# A nanobody against an acyl carrier protein

How does a binder grip a greasy helical surface bordered by carboxylates? Covering the hydrophobic side chains risks stripping water from the charges beside them. That is the problem posed by this acyl carrier protein from Phascolarctobacterium sp.

Target: MELKEKLALIEEIFDVEEGSLTPETLLADVDEWDSIAALSLIVMLDENFEKTVSGAQIKALESVNDILVYMN

Starting nanobody: QVQLQESGGGLVQAGGSLRLSCAASGQTLSSYITGWFRQAPGKEREFVALINRRSRLGYYADSVQGRFTISRDNAETTVYLQMNSLKPEDTAVYYCAATRGYSVFFASKYDYWGQGTQVTVSS

Predicted starting complex, target first:
């Protein structure tokens, strides 16, 4: 899966404009990054990448790139 | 396009059980996340449960965790919601919904909906 496609999945979860996120984007700067977005991310990582991510791992995320590390 | 039809609703006393069914036609549910939402009078539709399309893991709203179980048949044409230990607060119209999207806890993000089935829990 290409980087642009991975970013599009994350943008859909956050319900933000296409192309608005970069790997360097800090999650603290994304107002849409909330507990519901975190739950949707857990579901998406399980569905598309077969990754089981704990609540502690979700809380450790700081940037979009930290999410991208799970998307392999 | 997938078409969804709920069944199994009815009147039940508090503490009782019901099993809802959501039958898919047109396509199987294998490429969809399928979930249940409910709407009480005067309220917005709220998330109840969903089942992943691949792992078949269920995810539940806090208000139903431990009481409701979502499952899907092996043919991937029917999703079930087993509702145990029902409370009057569970009274609502229950809707089956399906999506290929990823923001799965919001009703507005689901593309396909059934017509709903009434569940009434009396005290």
């Amino acid at each position: 899966m290409e980087l642009k496609e991975k970013l599009a999945l994350i943008e859909e979860i956050f319900d933000v404009e296409e192309g608005s996120l970069t790997p360097e984007t800090l999650l603290a700067d994304v107002d849409e990054w909330d507990s519901i977005a975190a739950l949707s991310l857990i579901v998406m990582l399980d569905e598309n990448f077969e990754k089981t991510v704990s609540g502690a791992q979700i809380k450790a995320l700081e940037s979009v790139n930290d999410i991208l590390v799970y998307m392999n | 396009q997938v078409q969804l039809q709920e069944s199994g609703g009815g009147l039940v006393q508090a503490g009782g059980s019901l099993r809802l069914s959501c039958a898919a036609s047109g396509q199987t549910l294998s490429s969809y996340i399928t979930g249940w939402f409910r709407q009480a009078p005067g309220k917005e539709r709220e998330f109840v449960a969903l089942i992943n399309r691949r792992s078949r893991l269920g995810y539940y709203a806090d208000s139903v965790q431990g009481r409701f179980t979502i499952s899907r048949d092996n043919a991937e044409t029917t999703v079930y919601l087993q509702m145990n230990s029902l409370k009057p607060e569970d009274t609502a119209v229950y809707y089956c919904a399906a999506t290929r999207g990823y923001s799965v806890f919001f009703a507005s993000k689901y593309d396909y909906w059934g017509q709903g089935t009434q569940v009434t829990v009396s005290s």

Every structure and binding verdict here comes from computation, with nothing measured. Numbering is sequential along each chain, rather than by an antibody scheme. Substituted residues are the binder's, and the residues they touch are the target's. Each trial modifies the working design, the best so far, and is compared with it.

## The helical face

Problem: Trial 1 makes S55→R and F105→G. In CDR2, S55 hydrogen-bonds to D46; in CDR3, F105 rests against I36, L39, S40 and V43. How does binding compare?

Solution: It is predicted to improve, and both substitutions stay. R55 finds no lasting partner, but G105's backbone hydrogen-bonds to S40, and the binder's F47 and Y59 reach L39. Removing the ring may let the surfaces settle together.

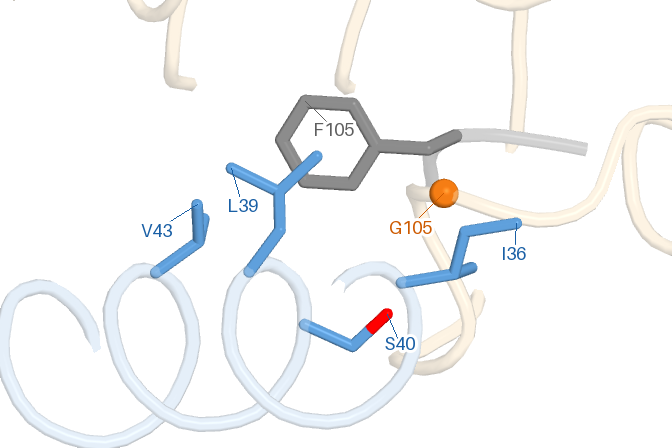
F105→G beside I36, L39, S40 and V43, with the old side chain gray, the new orange and target residues blue. Throughout, dashed lines are the polar contacts of just the one model drawn; the text goes by what most predictions agree on, which may be fewer bonds.

Problem: Trial 2 makes N52→D and R53→K. N52 hydrogen-bonds to D46, and R53 salt-bridges E47. Is weaker binding expected?

Solution: Yes, weaker binding is predicted. D52 puts negative charge near D46 and E47, and K53 lacks the salt bridge. Either could contribute.

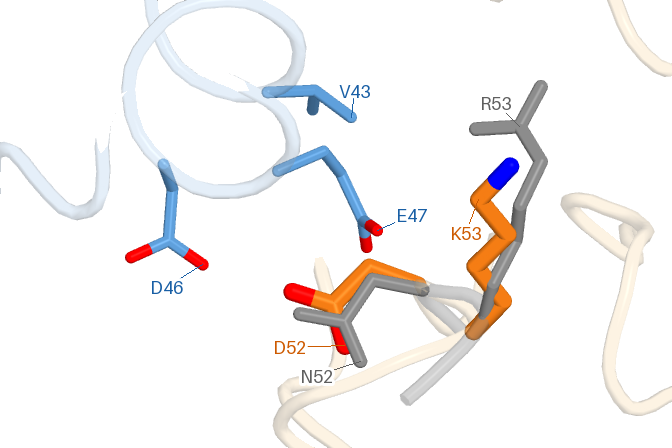
N52→D and R53→K near V43, D46 and E47.

Problem: Trial 3 makes N52→T and Y102→L. N52 touches D46 and E47, while Y102 contacts L9, E12, M44 and N48. Is this neutral?

Solution: No, it is predicted to help, and both are kept. The binder's T52 packs against D46 and E47, L102 against E12 and M44, and R55 now hydrogen-bonds to E50's backbone. Smaller side chains may seat both loops better.

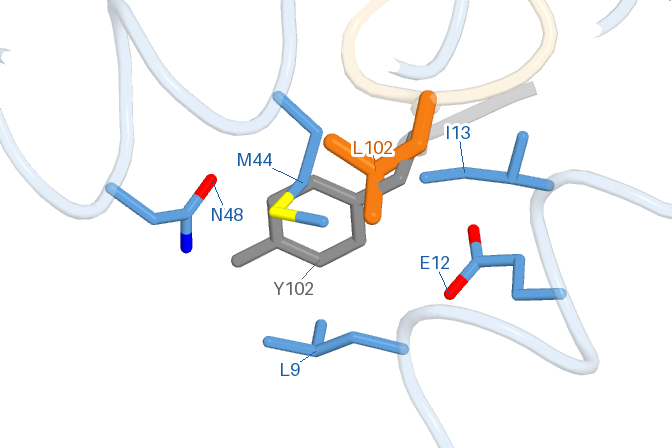
Y102→L among L9, E12, I13, M44 and N48.

## The acidic edge

Problem: Trial 4 makes R53→P and R55→E. R53 salt-bridges E47. R55 salt-bridges D46 and hydrogen-bonds to the target's T52 and the backbone of E50 and K51. Is the interface damaged?

Solution: Yes, predicted binding suffers badly. P53 only packs against E47, and E55 merely grazes D46 and E47. Reversing a charge beside carboxylates probably hurts, and proline may distort the loop.

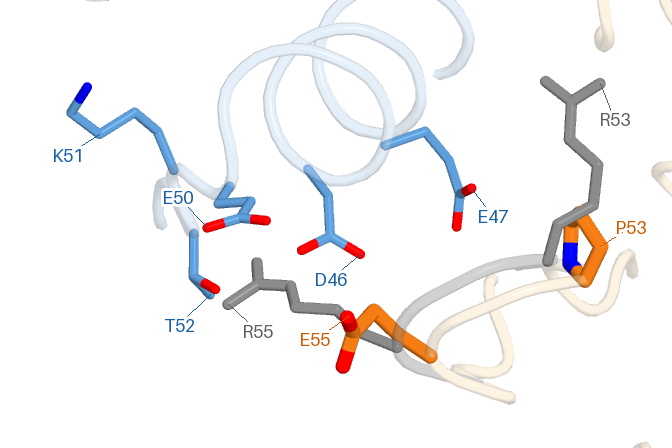
R53→P and R55→E near D46, E47, E50, K51 and target T52.

Problem: Trial 5 makes R53→Y, Y59→W and L102→F. R53 pairs with E47, Y59 packs against I42 and V43 and hydrogen-bonds to D46, and L102 touches E12 and M44. How does this variant compare?

Solution: It is predicted to bind worse. Y53 has no salt bridge, W59 loses the D46 hydrogen bond, and F102 spreads toward L9, E47 and N48. The larger rings may displace CDR2, since R55 also loses hydrogen bonds.

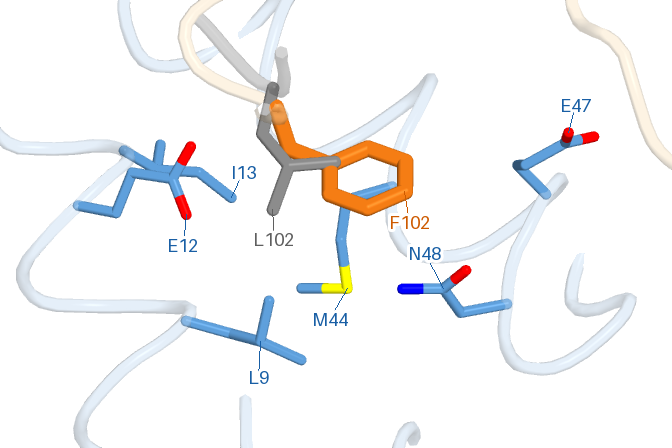
L102→F among L9, E12, M44, E47 and N48.

Problem: Trial 6 makes R55→P and L57→A. R55 links D46 to the target's E50–T52 loop, while L57 only brushes D46 and the target's T52. Is the variant expected to bind less well?

Solution: Yes, weaker binding is predicted. P55 only packs against D46, and A57 hardly reaches it. Losing arginine's polar network is a plausible cause.

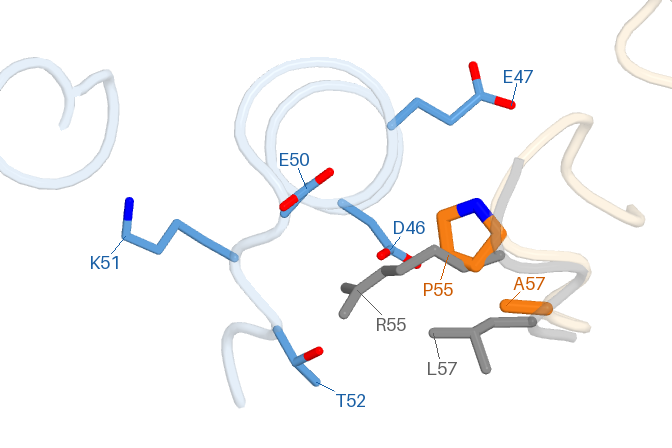
R55→P and L57→A near D46, E50, K51 and target T52.

Problem: Trial 7 makes R53→Y alone, replacing a residue that salt-bridges and packs against E47. Is the change neutral?

Solution: No, it is computed to be beneficial and is kept. Y53 packs against E47, as the binder's R54 now does, and L102 reaches L9. The salt bridge appears dispensable, which points to the other substitutions in trial 5.

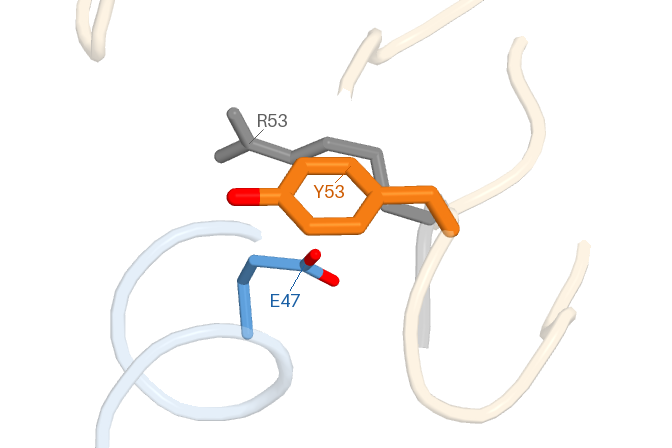
R53→Y beside E47.

## The hydrophobic strip

Problem: Trial 8 makes F106→I, at a CDR3 position resting on I36. Does this damage the interface?

Solution: No, binding is predicted to benefit, and I106 stays. It still contacts I36, while the binder's V104 gains L39. A compact hydrophobic side chain may let the loop lie closer.

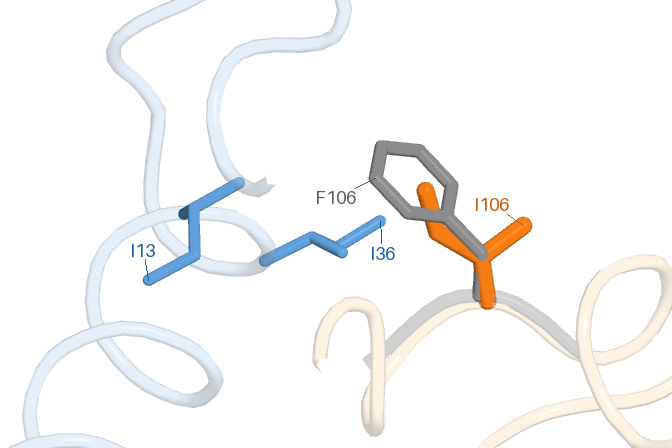
F106→I near I13 and I36.

Problem: Trial 9 makes T52→L and Y59→R. The binder's T52 lightly touches V43, D46 and E47; Y59 covers I42 and V43 and hydrogen-bonds to D46. How does binding fare?

Solution: It is predicted to be far worse. L52 packs against V43, D46 and E47, but R59 touches only L39, and the binder's R55 lets go of E50. Arginine probably replaces the ring poorly, and leucine may crowd the loop.

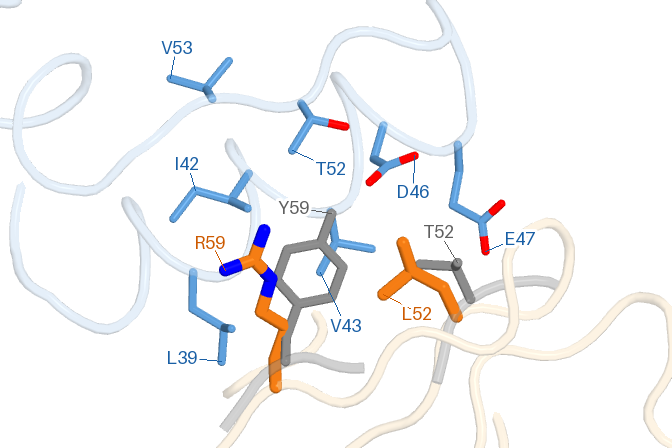
T52→L and Y59→R near L39, I42, V43, D46 and E47.

Problem: Trial 10 makes L57→V and Y59→I. L57 skims D46, while Y59 contacts I42, V43 and D46. Would one anticipate a loss?

Solution: Yes, weaker binding is expected. V57 packs against D46, and I59 against L39, I42 and V43. Isoleucine cannot supply tyrosine's hydrogen bond to D46, which may explain the decline.

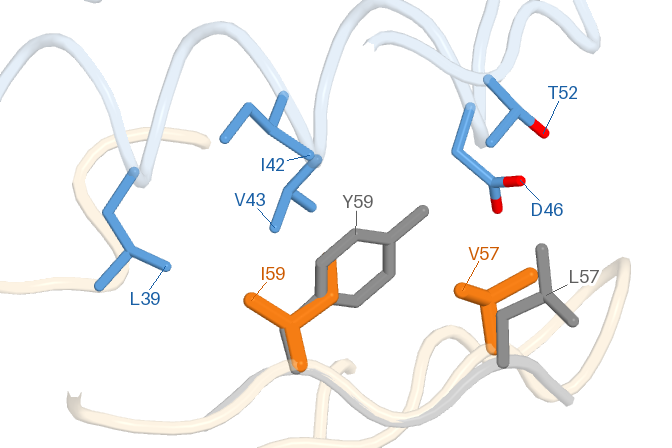
L57→V and Y59→I near L39, I42, V43 and D46.

## CDR2 beside D46 and E47

Problem: Trial 11 makes Y53→F and L57→V. Y53 meets E47 through packing and a backbone hydrogen bond, and L57 grazes D46. Is the pair neutral?

Solution: Yes, it is predicted to be, so the working design stands. F53 keeps both contacts, and V57 packs against D46. The hydroxyl at 53 seems unnecessary, and Y59→I becomes the likelier cause in trial 10.

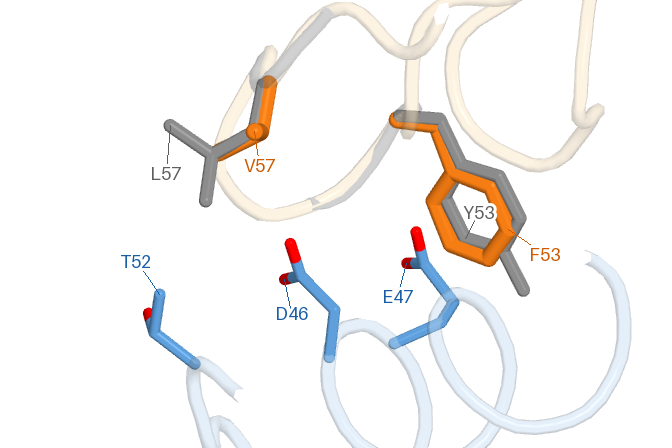
Y53→F and L57→V near D46 and E47.

Problem: Trial 12 makes Y53→K, replacing the ring that lies against E47. Does the interface suffer?

Solution: Yes, according to the prediction. K53 keeps the same contacts without forming a salt bridge, and the binder's R54 loses a backbone hydrogen bond to E47. Positive charge may sit poorly beside the binder's R54 and R55.

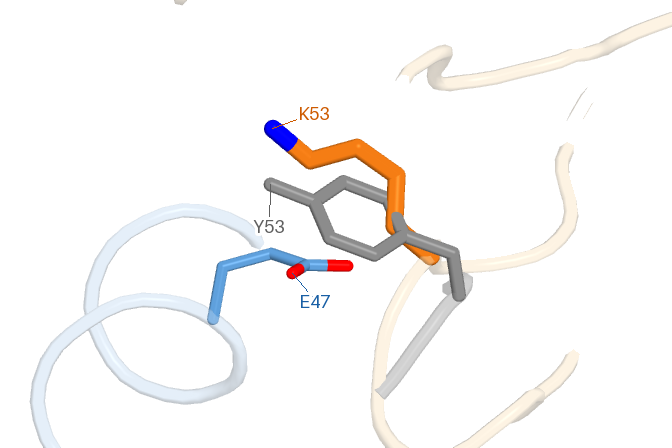
Y53→K beside E47.

Problem: Trial 13 makes L57→M, where leucine just reaches D46 and the target's T52. How does binding compare?

Solution: It is predicted to be comparable, and leucine remains. M57 packs against D46, but a nonpolar chain probably offers a carboxylate little.

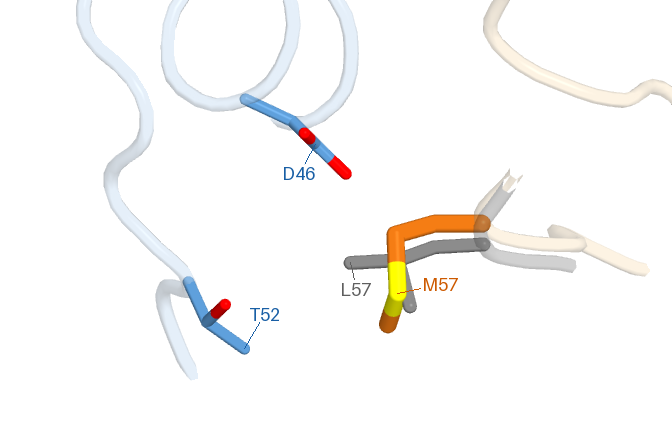
L57→M near D46 and target T52.

Problem: Trial 14 makes L57→F at that same lightly contacting position. Is the variant predicted to bind less well?

Solution: Yes, weaker binding is expected. F57 brushes D46 and the target's T52 just as leucine does, so the contacts do not explain the loss.

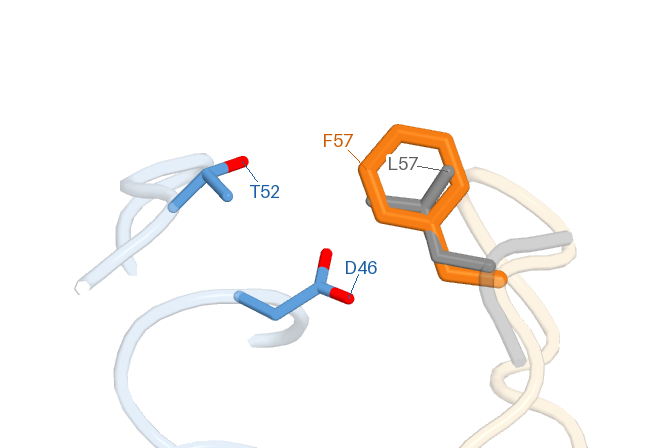
L57→F near D46 and target T52.

## Both flanks of the site

Problem: Trial 15 makes R54→Y, L102→A and S103→P. R54 hydrogen-bonds with E47, L102 covers L9, E12, I13 and M44, and S103 skims E12, I13 and S40. Is this neutral?

Solution: No, it is predicted to be highly detrimental. The binder cannot be placed reliably, so its new contacts are unknown. Altering both loops may remove too much support.

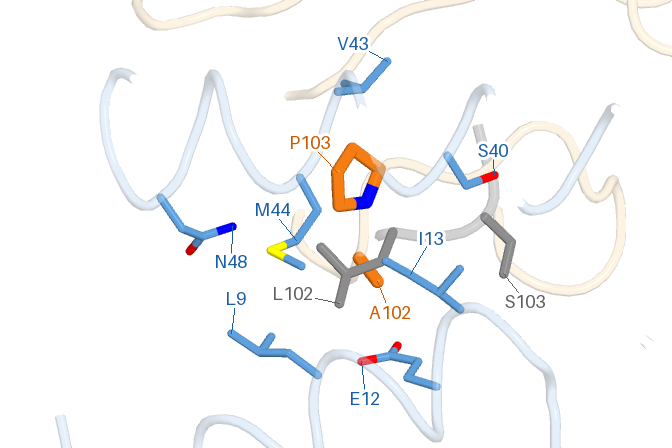
L102→A and S103→P with L9, E12, I13, S40 and M44.

Problem: Trial 16 makes Y53→R, R55→T and S103→G. Y53 lies against E47, R55 bridges D46 and the E50 loop, and S103 makes only glancing contacts. Is the interface harmed?

Solution: Yes, predicted binding falls sharply. R53 salt-bridges E47 and G103 makes little contact. T55 hydrogen-bonds to D46, which the binder's Y59 releases. Threonine is probably too short to span the site, and trial 7 also argues against R53.

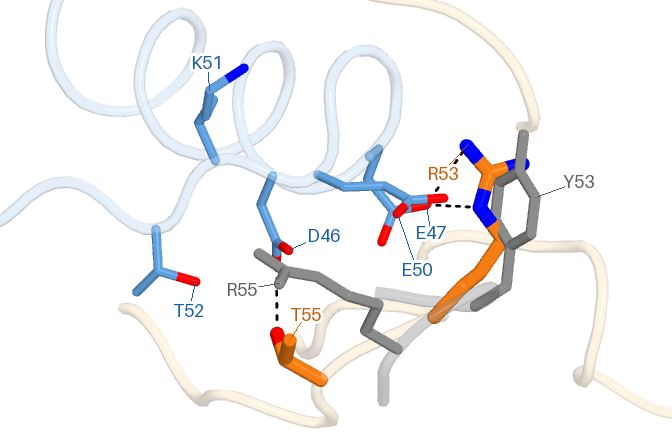
Y53→R and R55→T near D46, E47, E50 and target T52.

Problem: Trial 17 makes R54→P and L102→Y. R54 hydrogen-bonds with E47, and L102 sits against L9, E12, I13 and M44. How does this variant compare?

Solution: It is predicted to bind far worse. Y102 gains a backbone hydrogen bond to E12, but P54 has no stable contact, and the binder's I33 and Y53 leave E47. Proline lacks a backbone NH and may reshape CDR2.

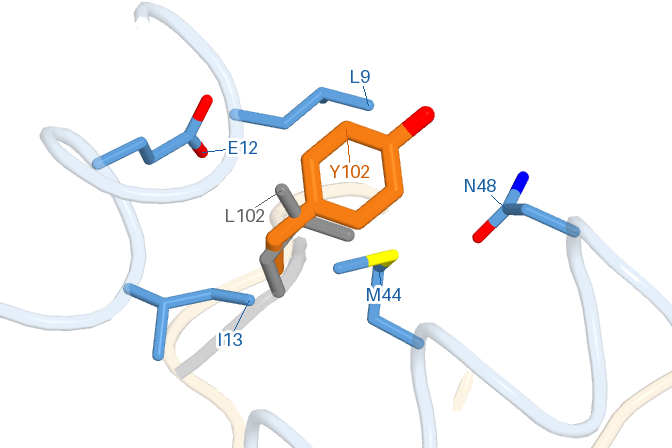
L102→Y among L9, E12, I13, M44 and N48.

Problem: Trial 18 makes Y53→D, L57→T and S103→R. Y53 contacts E47, L57 grazes D46, and S103 brushes E12, I13 and S40. Is weaker binding expected?

Solution: No, better binding is predicted, and all three stay. R103 packs against E12 and I13 and salt-bridges D15, while T57 hydrogen-bonds to D46. D53 retains the backbone bond to E47 but brings like charge close. The new polar pairings may outweigh that repulsion.

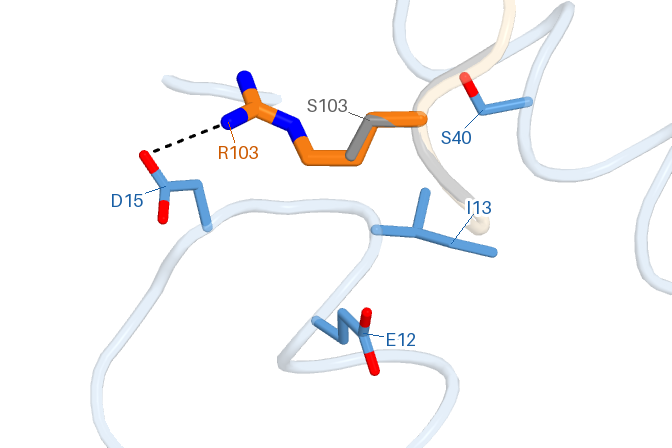
S103→R near E12, I13, D15 and S40.

Problem: Trial 19 makes L50→E and R54→F. L50 rests on V43, while R54 hydrogen-bonds with E47 and salt-bridges the target's E50. Is this neutral?

Solution: No, the predicted loss is large. The new glutamate scarcely reaches V43, F54 cannot form the salt bridge, and the binder's R103 loses its own with D15. Charge facing valine and a ring facing glutamate both look like poor matches.

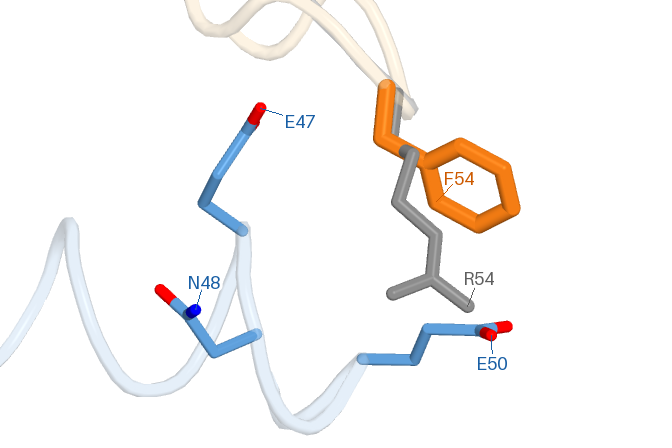
R54→F near E47, N48 and target E50.

## The whole interface

The best design comes from trial 18. Its interface is confidently modelled, and it is predicted to bind far better than the start.

Final nanobody: QVQLQESGGGLVQAGGSLRLSCAASGQTLSSYITGWFRQAPGKEREFVALITDRRRTGYYADSVQGRFTISRDNAETTVYLQMNSLKPEDTAVYYCAATRGLRVGIASKYDYWGQGTQVTVSS

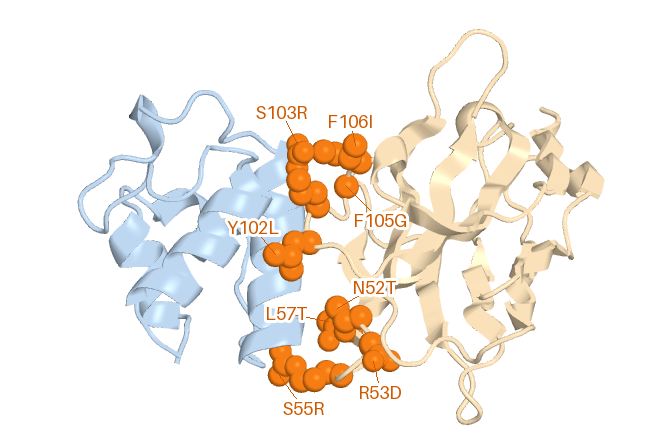
The final complex, with the target pale blue, the binder pale orange and changed side chains as orange spheres.

The predictions favor compact nonpolar side chains over the hydrophobic surface: the binder's L102 on L9, I13 and M44, V104 on L39 and V43, L50 on V43, and I106 on I36, with glycine at 105. The binder's Y59 suits the boundary, covering I42 and V43 while hydrogen-bonding to D46.

On the acidic flanks, they favor long, positive side chains that reach a partner: R54 for the target's E47 and E50, R55 for D46 and the adjoining loop, and R103 for D15. Small threonines at binder positions 52 and 57 suit D46. Many of these preferences rest on combined substitutions, so individual credit is uncertain.

The predictions argue against lysine or arginine at binder position 53 and phenylalanine at 57 or 106. Less directly, they disfavor proline at 53–55, acids at 50, 52 or 55, rings at 102, and replacing R54, R55 or Y59.